Mutations in a minibinder against a Curtobacterium beta-lactamase family protein

The binder covered a face of beta strands and adjoining loops on its target, a beta-lactamase family protein from Curtobacterium. This surface combined a cluster of glutamates with a hydrophobic patch bordered by polar residues. All structures and effects on binding described here were computed predictions, not laboratory measurements.

Target sequence: MTLQESHQNVLDIFAAITSVVGEDGWAEGTESEWNGCSSQGGAGAQFMLTAIRNQPLSGTPDDVTKRVAAALKSRLGMEGIRVQHDETLSPPRTVIGYPNGYNGGTAADGFGLQFQTDPGFVGVIIYGHCVPGNPPKLGTPLNPRPSESSKPSGS

Starting binder, 63 residues: MSLKKRIFREIQRIVRKSNLSQKNKERIIFGFSEIVNKVVDDDDEDLAEIILDALYEEIEELS

In silico complex, binder last:
């Protein structure tokens, strides 16, 4: 897996989430960055995205979270997503922790998703796969040539 | 960069450098980021400082 593929995977996960939750209301609570990590005993790079949405939820937290899990499965092949609850919070939250369940941490290569929601809140942290290389500076092009593969009439 | 966005970045930086469990890091990021997103106006440096002081205190309590 390349830097570009790991980066795009994080963006695709977030897009699947926003396709269910809504595209609006994320602007000030969204951050992304590259961090250093260890990959195969050497220097690695990990892309991370944190996003917060403070808008009324369209539907119940359980329904929205189940739809997010379904979108992640159908669009990205993320299997075995468990929808769980954290009743220590007020209000209680419906949550996803992937791949290892809520509070189960990330995969061995650092990959993971934390998703939480209540009627007025969505929180997302996406940990990209740690891949060999040095963390790029923000704004560095990962795909140096734009592609026009999205023309509607060419379908 | 807006004050809100600067504070959000600072919360993540502070939490990532802490010795907290990953579970507690995630709870703090979501909790404090929700507060910042709901209550901090661009000009309210005093409230931003109060929030960051509370963050350090919570990290110390959970450590």
């Amino acid at each position: 897996m390349t830097l570009q593929e790991s980066h795009q995977n994080v963006l695709d996960i977030f897009a699947a989430i926003t396709s269910v939750v809504g595209e609006d209301g994320w602007a000030e609570g969204t951050e992304s960055e590259w961090n250093g990590c260890s990959s195969q005993g050497g220097a690695g790079a990990q892309f991370m995205l944190t996003a917060i949405r403070n808008q009324p939820l369209s539907g119940t937290p359980d329904d929205v979270t189940k739809r997010v899990a379904a979108a992640l499965k159908s669009r990205l092949g993320m299997e075995g997503i468990r929808v769980q609850h954290d009743e220590t919070l007020s209000p209680p939250r419906t949550v996803i922790g992937y791949p290892n369940g809520y509070n189960g941490g990330t995969a061995a290569d650092g990959f993971g998703l934390q998703f939480q929601t209540d009627p007025g809140f969505v929180g997302v942290i996406i940990y990209g796969h740690c891949v060999p290389g040095n963390p790029p500076k923000l704004g560095t092009p990962l795909n140096p040539r734009p592609s026009e593969s999205s023309k509607p009439s060419g379908s | 960069m807006s004050l809100k966005k600067r504070i959000f970045r600072e919360i993540q930086r502070i939490v990532r450098k802490s010795n907290l469990s990953q579970k507690n890091k995630e709870r703090i990021i979501f909790g404090f980021s929700e507060i910042v997103n709901k209550v901090v106006d661009d000009d309210d440096e005093d409230l931003a400082e109060i929030i960051l002081d509370a963050l350090y205190e919570e990290i110390e309590e959970l450590s």

Binder helix 1 lay along target E28, E31 and E33, while helix 2 crossed target I52, F121 and I125. Each variant was made from the baseline, the best design up to that point, and compared with it. Mutations were carried forward only where stated. Below, mutated residues belong to the binder, and their contact partners to the target.

Variant 1 combined Q12R, R27W and F30Y. Q12 had hydrogen-bonded to T50 and R27 to T88, while F30 sat in the hydrophobic patch. Predicted binding was far weaker. No reliable pose emerged, so the loss could not be traced to any one of the larger side chains.

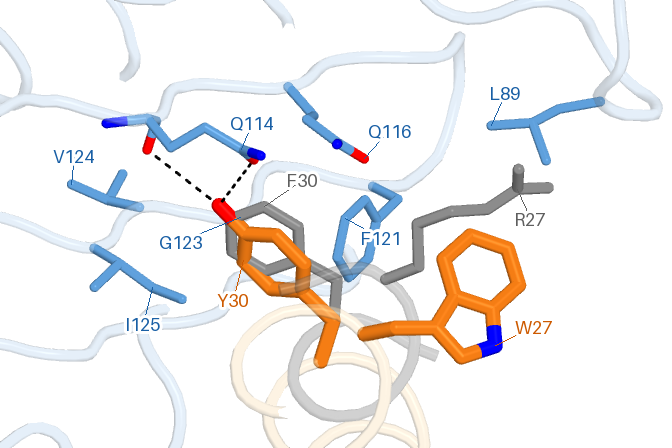
F30Y and R27W near target L89, F121 and I125, with old side chains gray, new ones orange and target residues blue. Dashes in these pictures mark polar contacts in a single prediction; a bond that most other predictions lack is treated as absent in the text.

Variant 2 carried K5H, E26K and R27L. K5 had touched E31, E26 had hydrogen-bonded to Y127 beside Q114 and I125, and R27 had bonded to T88. It ranked far lower and could not be placed with confidence. The charge reversal at position 26 was one possible cause.

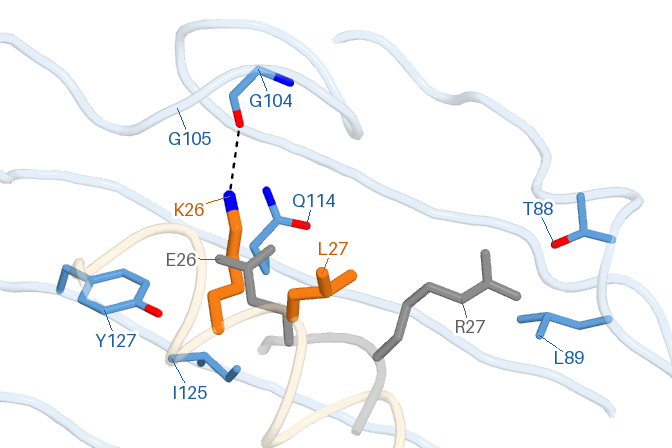
E26K and R27L beside target T88, Q114, I125 and Y127.

Variant 3 paired R27I with E34A, replacing the hydrogen-bond partner of T88 and the salt-bridge partner of R93. The pair was expected to hurt. I27 found no stable contact and A34 kept only F121, suggesting that nothing compensated for the lost polar interactions.

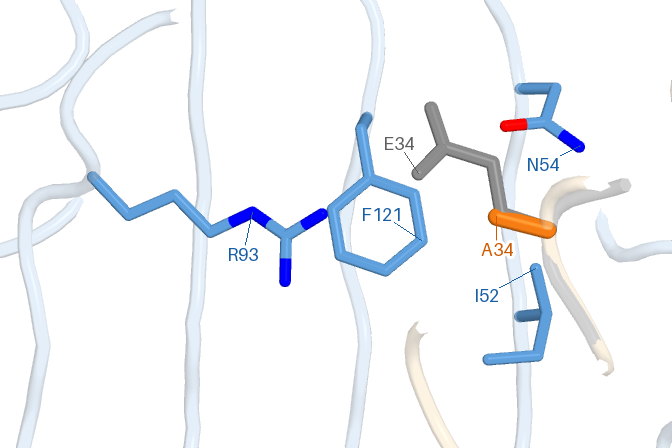
E34A beside target I52, N54, R93 and F121.

Variant 4 introduced K5R, F8K and E26N. K5 and F8 had rested against E31, and E26 against Q114, I125 and Y127. Predicted binding was stronger, and this became the baseline. In a shifted pose, R5 touched G29, K8 hydrogen-bonded to the E28 backbone and N26 to Q114; binder R9 also gained a salt bridge to E33. The added positive charge probably suited the acidic surface, although no mutation was isolated.

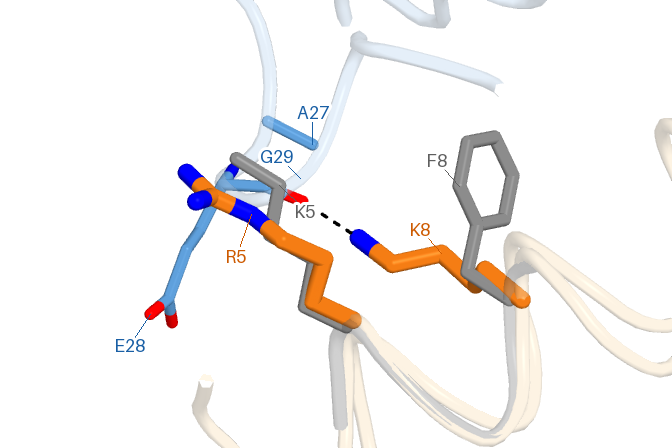
F8K and K5R near target A27, E28 and G29, with the old binder laid onto the new pose.

Variant 5 contained R6L, R16V and R27T. R6 had touched L142, R16 had hydrogen-bonded to Q46 and the G36 backbone, and R27 to T88. These mutations were predicted to diminish binding. L6 lost contact, V16 kept only M48 and T27 merely grazed L89, plausibly because the shorter side chains lacked arginine's reach.

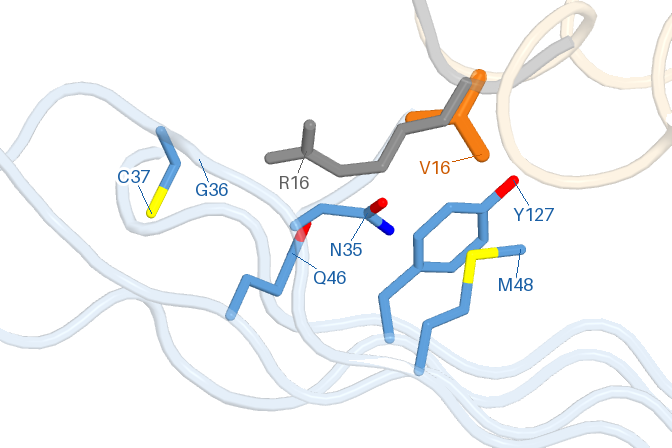
R16V among target N35, G36, Q46 and M48.

Variant 6 made R6M, at the L142 contact, and E49Q, at a helix 3 site with no lasting target contact. The pair was predicted to be harmless, ranking about level with the baseline, which was retained. Neither new residue engaged the target, so the L142 contact appeared dispensable.

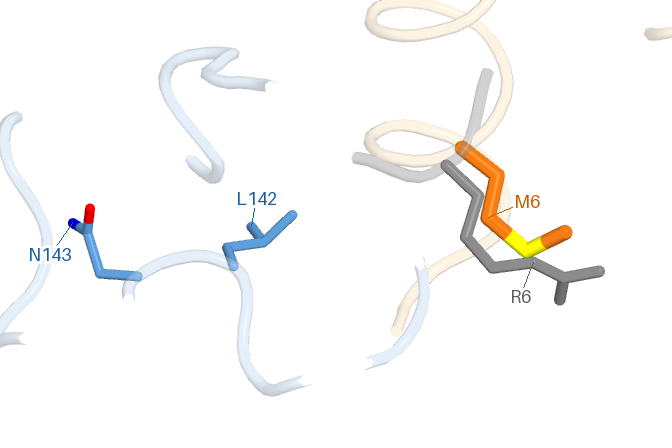
R6M near target L142 and N143.

Variant 7 combined R9K, Q22M and E34P. R9 had paired with E33, while Q22 and E34 had hydrogen-bonded to Y127 and N54, respectively. Predicted binding was much weaker, with no dependable pose. Proline may have disrupted helix 2, and methionine could not supply glutamine's hydrogen bond.

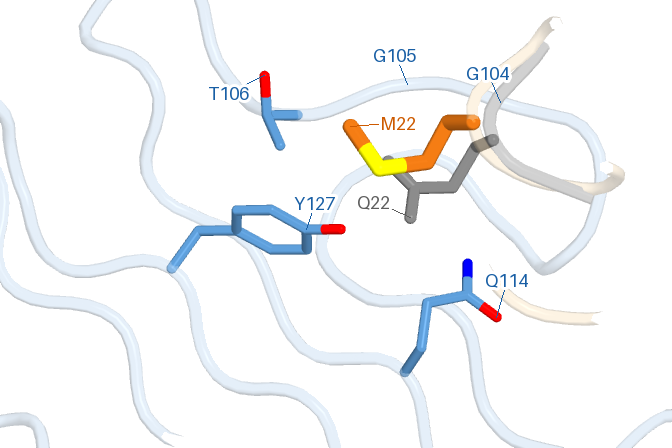
Q22M beside target G105, Q114 and Y127.

Variant 8 carried R16V, Q22N and K25Q. R16 had bonded to G36 and Q46, and Q22 to Y127, which K25 only brushed. It ranked far lower. V16 lay against N35 and M48 without hydrogen bonds, N22 retained only G105, and Q25 had no steady partner. Shortening residues 16 and 22 probably put their polar partners out of reach.

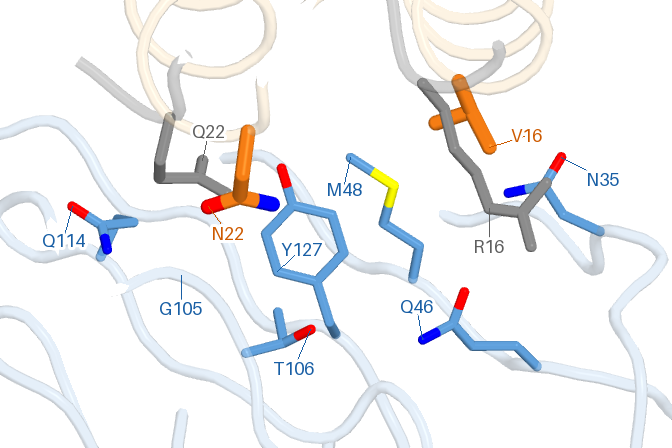
Q22N and R16V with target N35, Q46, M48, G105 and Y127.

Variant 9 introduced L3F, R9Y and L52E. L3 had grazed L142, R9 had formed the E33 salt bridge, and L52 had no stable target contact. The set was predicted to be harmful. Y9 leaned on E33 without pairing charges, and neither F3 nor E52 engaged the target. Reduced positive charge or a destabilized helix 3 could have contributed.

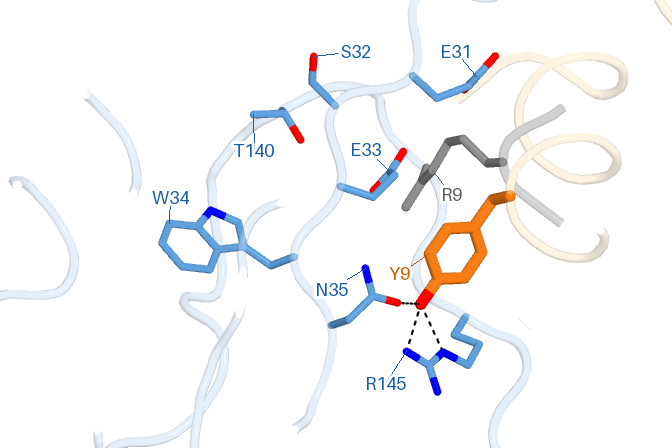
R9Y near target E31, E33 and N35.

Variant 10 contained L3M, R6G and N37L. L3 and R6 had lain by L142, and N37 had brushed A27. Predicted binding fell sharply. M3 and G6 made no lasting contact, while L37 settled against E28, G29 and I52 in a shifted pose lacking the salt bridge from binder R9. The shift, or glycine loosening helix 1, may have been responsible.

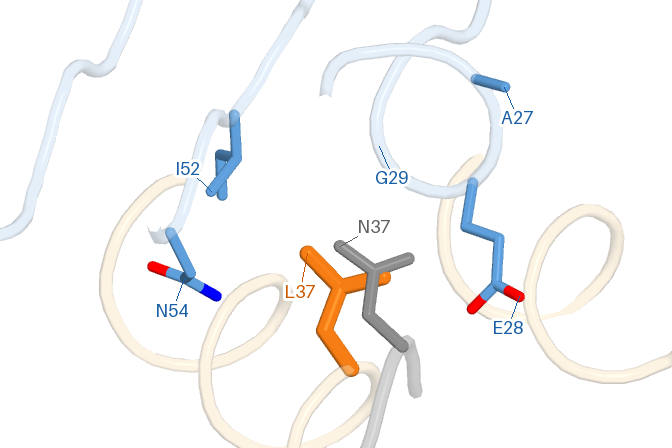
N37L beside target A27, E28, G29 and I52.

Variant 11 combined R5H, Q12R and E58K. R5 had touched G29, Q12 had met M48 and T50, and E58 had no steady partner. The mutations were predicted to boost binding, and all were carried forward. R12 formed salt bridges with E31 and E33, H5 hydrogen-bonded to E31, and K58 stayed off the interface. Binder K4 gained a salt bridge to E28, though R9 lost its own. Better pairing with the glutamate cluster was the likely benefit.

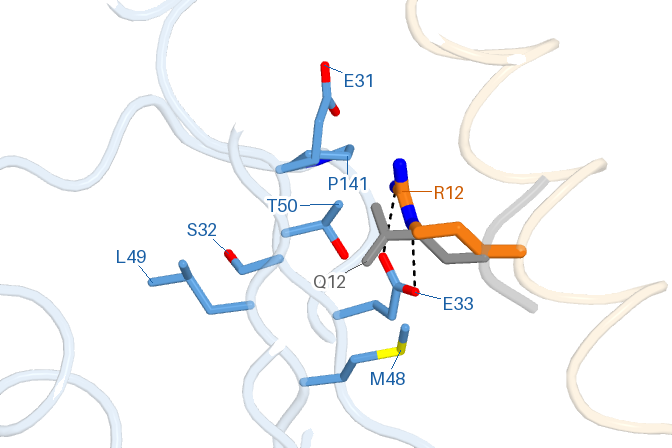
Q12R among target E31, E33, M48 and T50.

Variant 12 paired Q22L with S33L. Q22 had hydrogen-bonded to Y127, and S33 had scarcely reached I52. It ranked far below the baseline. L22 touched G105 and Y127, and L33 met I52, but this nonpolar contact apparently did not repay the lost hydrogen bond and the loss of several helix 1 contacts.

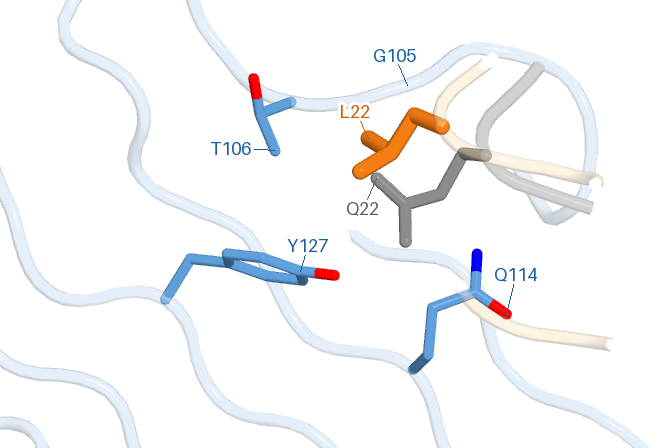
Q22L beside target G105, T106, Q114 and Y127.

Variant 13 restored two starting residues through K8F and N26E. K8 had formed a salt bridge with E31, and N26 a hydrogen bond with Q114. Predicted binding was far weaker. The pose moved, with F8 against A27 and I52 and E26 bonded to Y127. As in variant 4, the more positive pair seemed to fit this acidic face better.

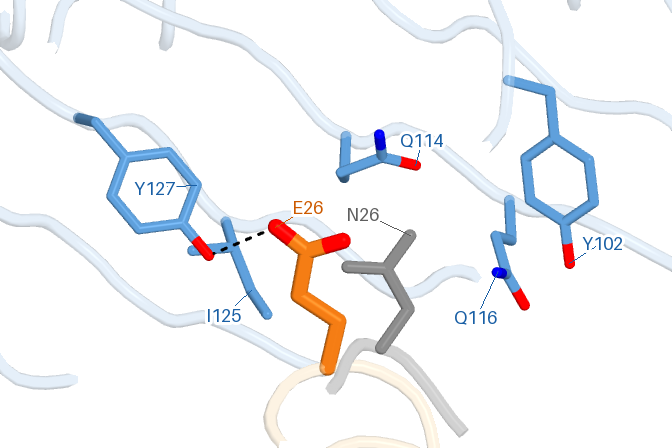
N26E near target Q114, I125 and Y127.

Variant 14 carried M1W, K8E and R12K. M1 had no stable contact, whereas K8 had paired with E31, and R12 with E31 and E33. The combination was expected to hurt greatly. W1 touched G139, E8 touched G29, and K12 lay on M48 and T50. Losing the salt bridges probably mattered, and lysine did not reproduce those of arginine here.

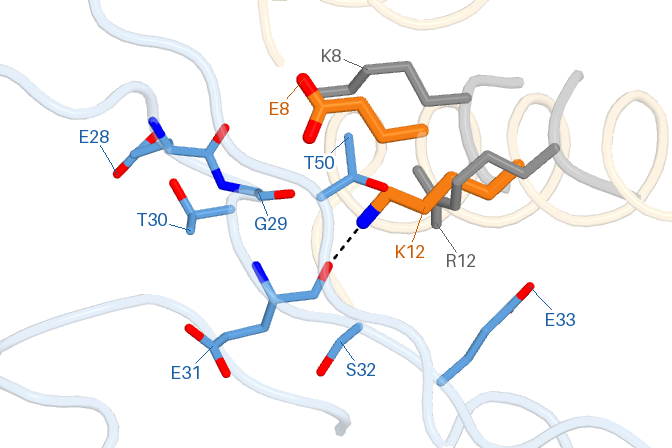
R12K and K8E with target G29, E31, E33 and T50.

Variant 15 introduced R16E, I29V and F30Y. R16 had bonded to G36 and Q46, I29 had touched I125, and F30 had occupied the hydrophobic patch. It ranked much lower. Yet E16 bonded to Y127, V29 kept I125, and Y30 added hydrogen bonds to the backbone of Q114, G123 and V124. These contacts did not explain the result; burying a hydroxyl or adding negative charge may have been costly.

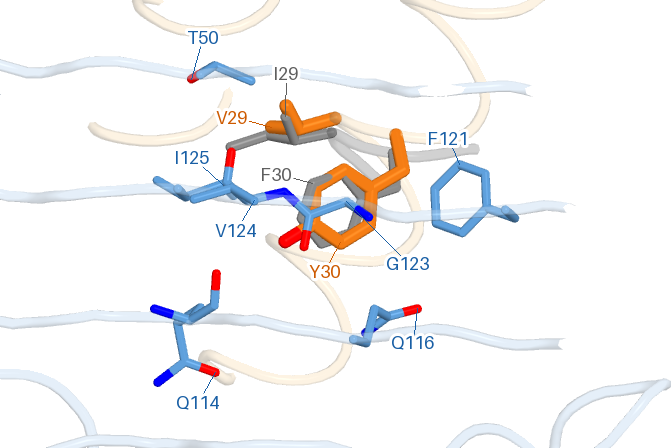
F30Y and I29V against target Q114, F121, G123, V124 and I125.

Variant 16 paired H5R with R27N. H5 had hydrogen-bonded to E31, and R27 had engaged D86 and T88. The pair was predicted to be helpful and entered the baseline. R5 bonded to the backbone of E28 and T30, and N27 to Y102 and Q116, while binder K23 gained a bond to N103. These hydrogen bonds presumably outweighed the lost D86 salt bridge, though neither mutation was tested alone.

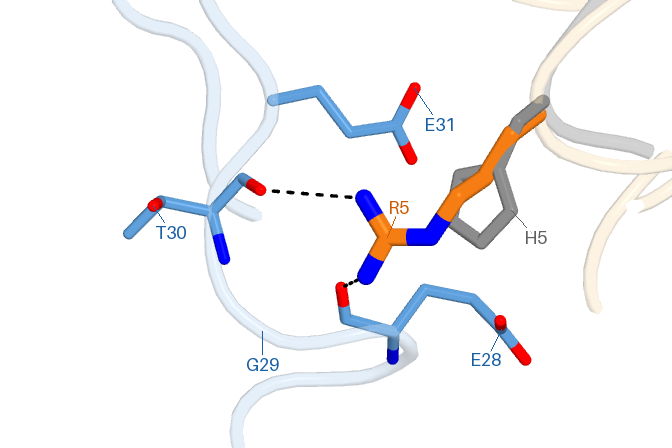
H5R beside target E28, G29, T30 and E31.

Variant 17 reversed two charges with K23E and E34R. K23 had contacted Y102 and N103, and E34 had contacted N54 and F121. Predicted binding was much weaker. E23 sat near D86 and R34 near R93, suggesting like-charge repulsion at both sites, and the hydrogen bonds to N103 and N54 disappeared.

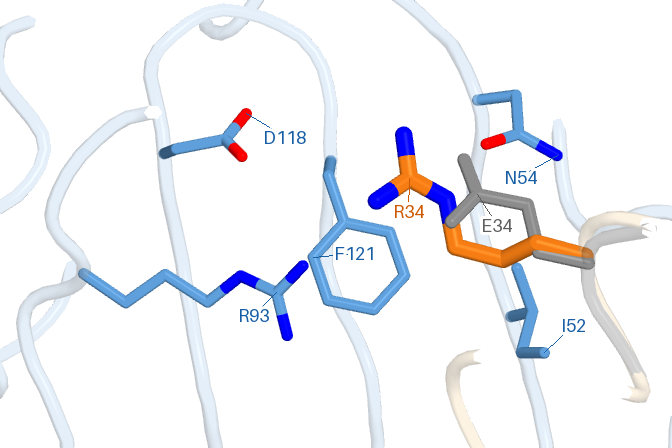
E34R near target I52, N54, R93 and F121.

Variant 18 combined R5I, R9A and N26R. R5 had bonded to the E28 and T30 backbone, R9 had grazed E33, and N26 had bonded to Y127. It ranked far lower. I5 only skimmed the target, and A9 lost contact. R26 bonded to Y102 and Q114, but binder Q22 lost its hold on Y127, possibly crowded by the longer side chain.

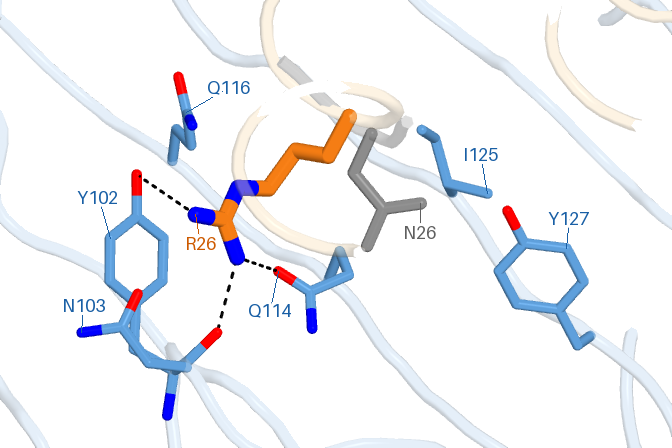
N26R among target Y102, Q114, I125 and Y127.

Variant 16 was the best design overall, ranking far above the start with a confidently predicted interface. Relative to the start, it carried K5R, F8K, Q12R, E26N, R27N and E58K.

Final binder: MSLKRRIKREIRRIVRKSNLSQKNKNNIIFGFSEIVNKVVDDDDEDLAEIILDALYEKIEELS

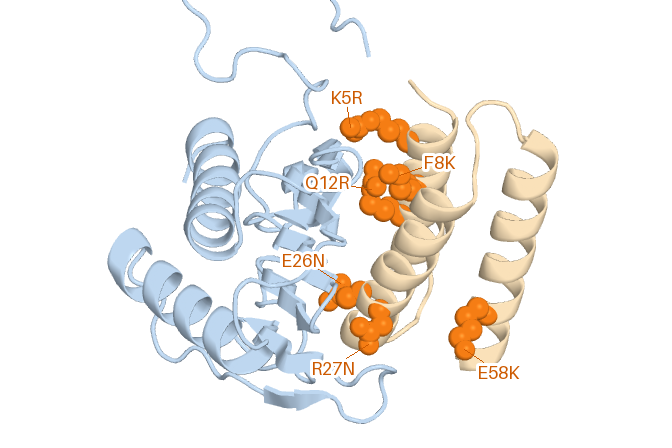
The final complex, with the target pale blue, the binder pale orange and side chains that differ from the start as orange spheres.

Because mutations always came in groups, preferences at single positions remained inferences. On binder helix 1, the predictions favored long, positive side chains: K4, R5, K8 and R12 facing target E28, E31 and E33, and R16 reaching target N35. On helix 2, they favored hydrophobic I29 and F30 against the patch around target I125, surrounded by hydrogen-bonding residues. Binder Q22 and N26 met target Y127, K23 met N103, N27 met Y102 and Q116, and E34 met N54.

The predictions disfavored variants with acidic residues at binder positions 8 or 16, shorter or nonpolar residues at 16 or 22, charged residues at 26, hydrophobic residues at 27, tyrosine at 30, or proline or glycine within the contacting helices. Added positive charge was favored near the glutamate cluster, but not when placed beside target R93.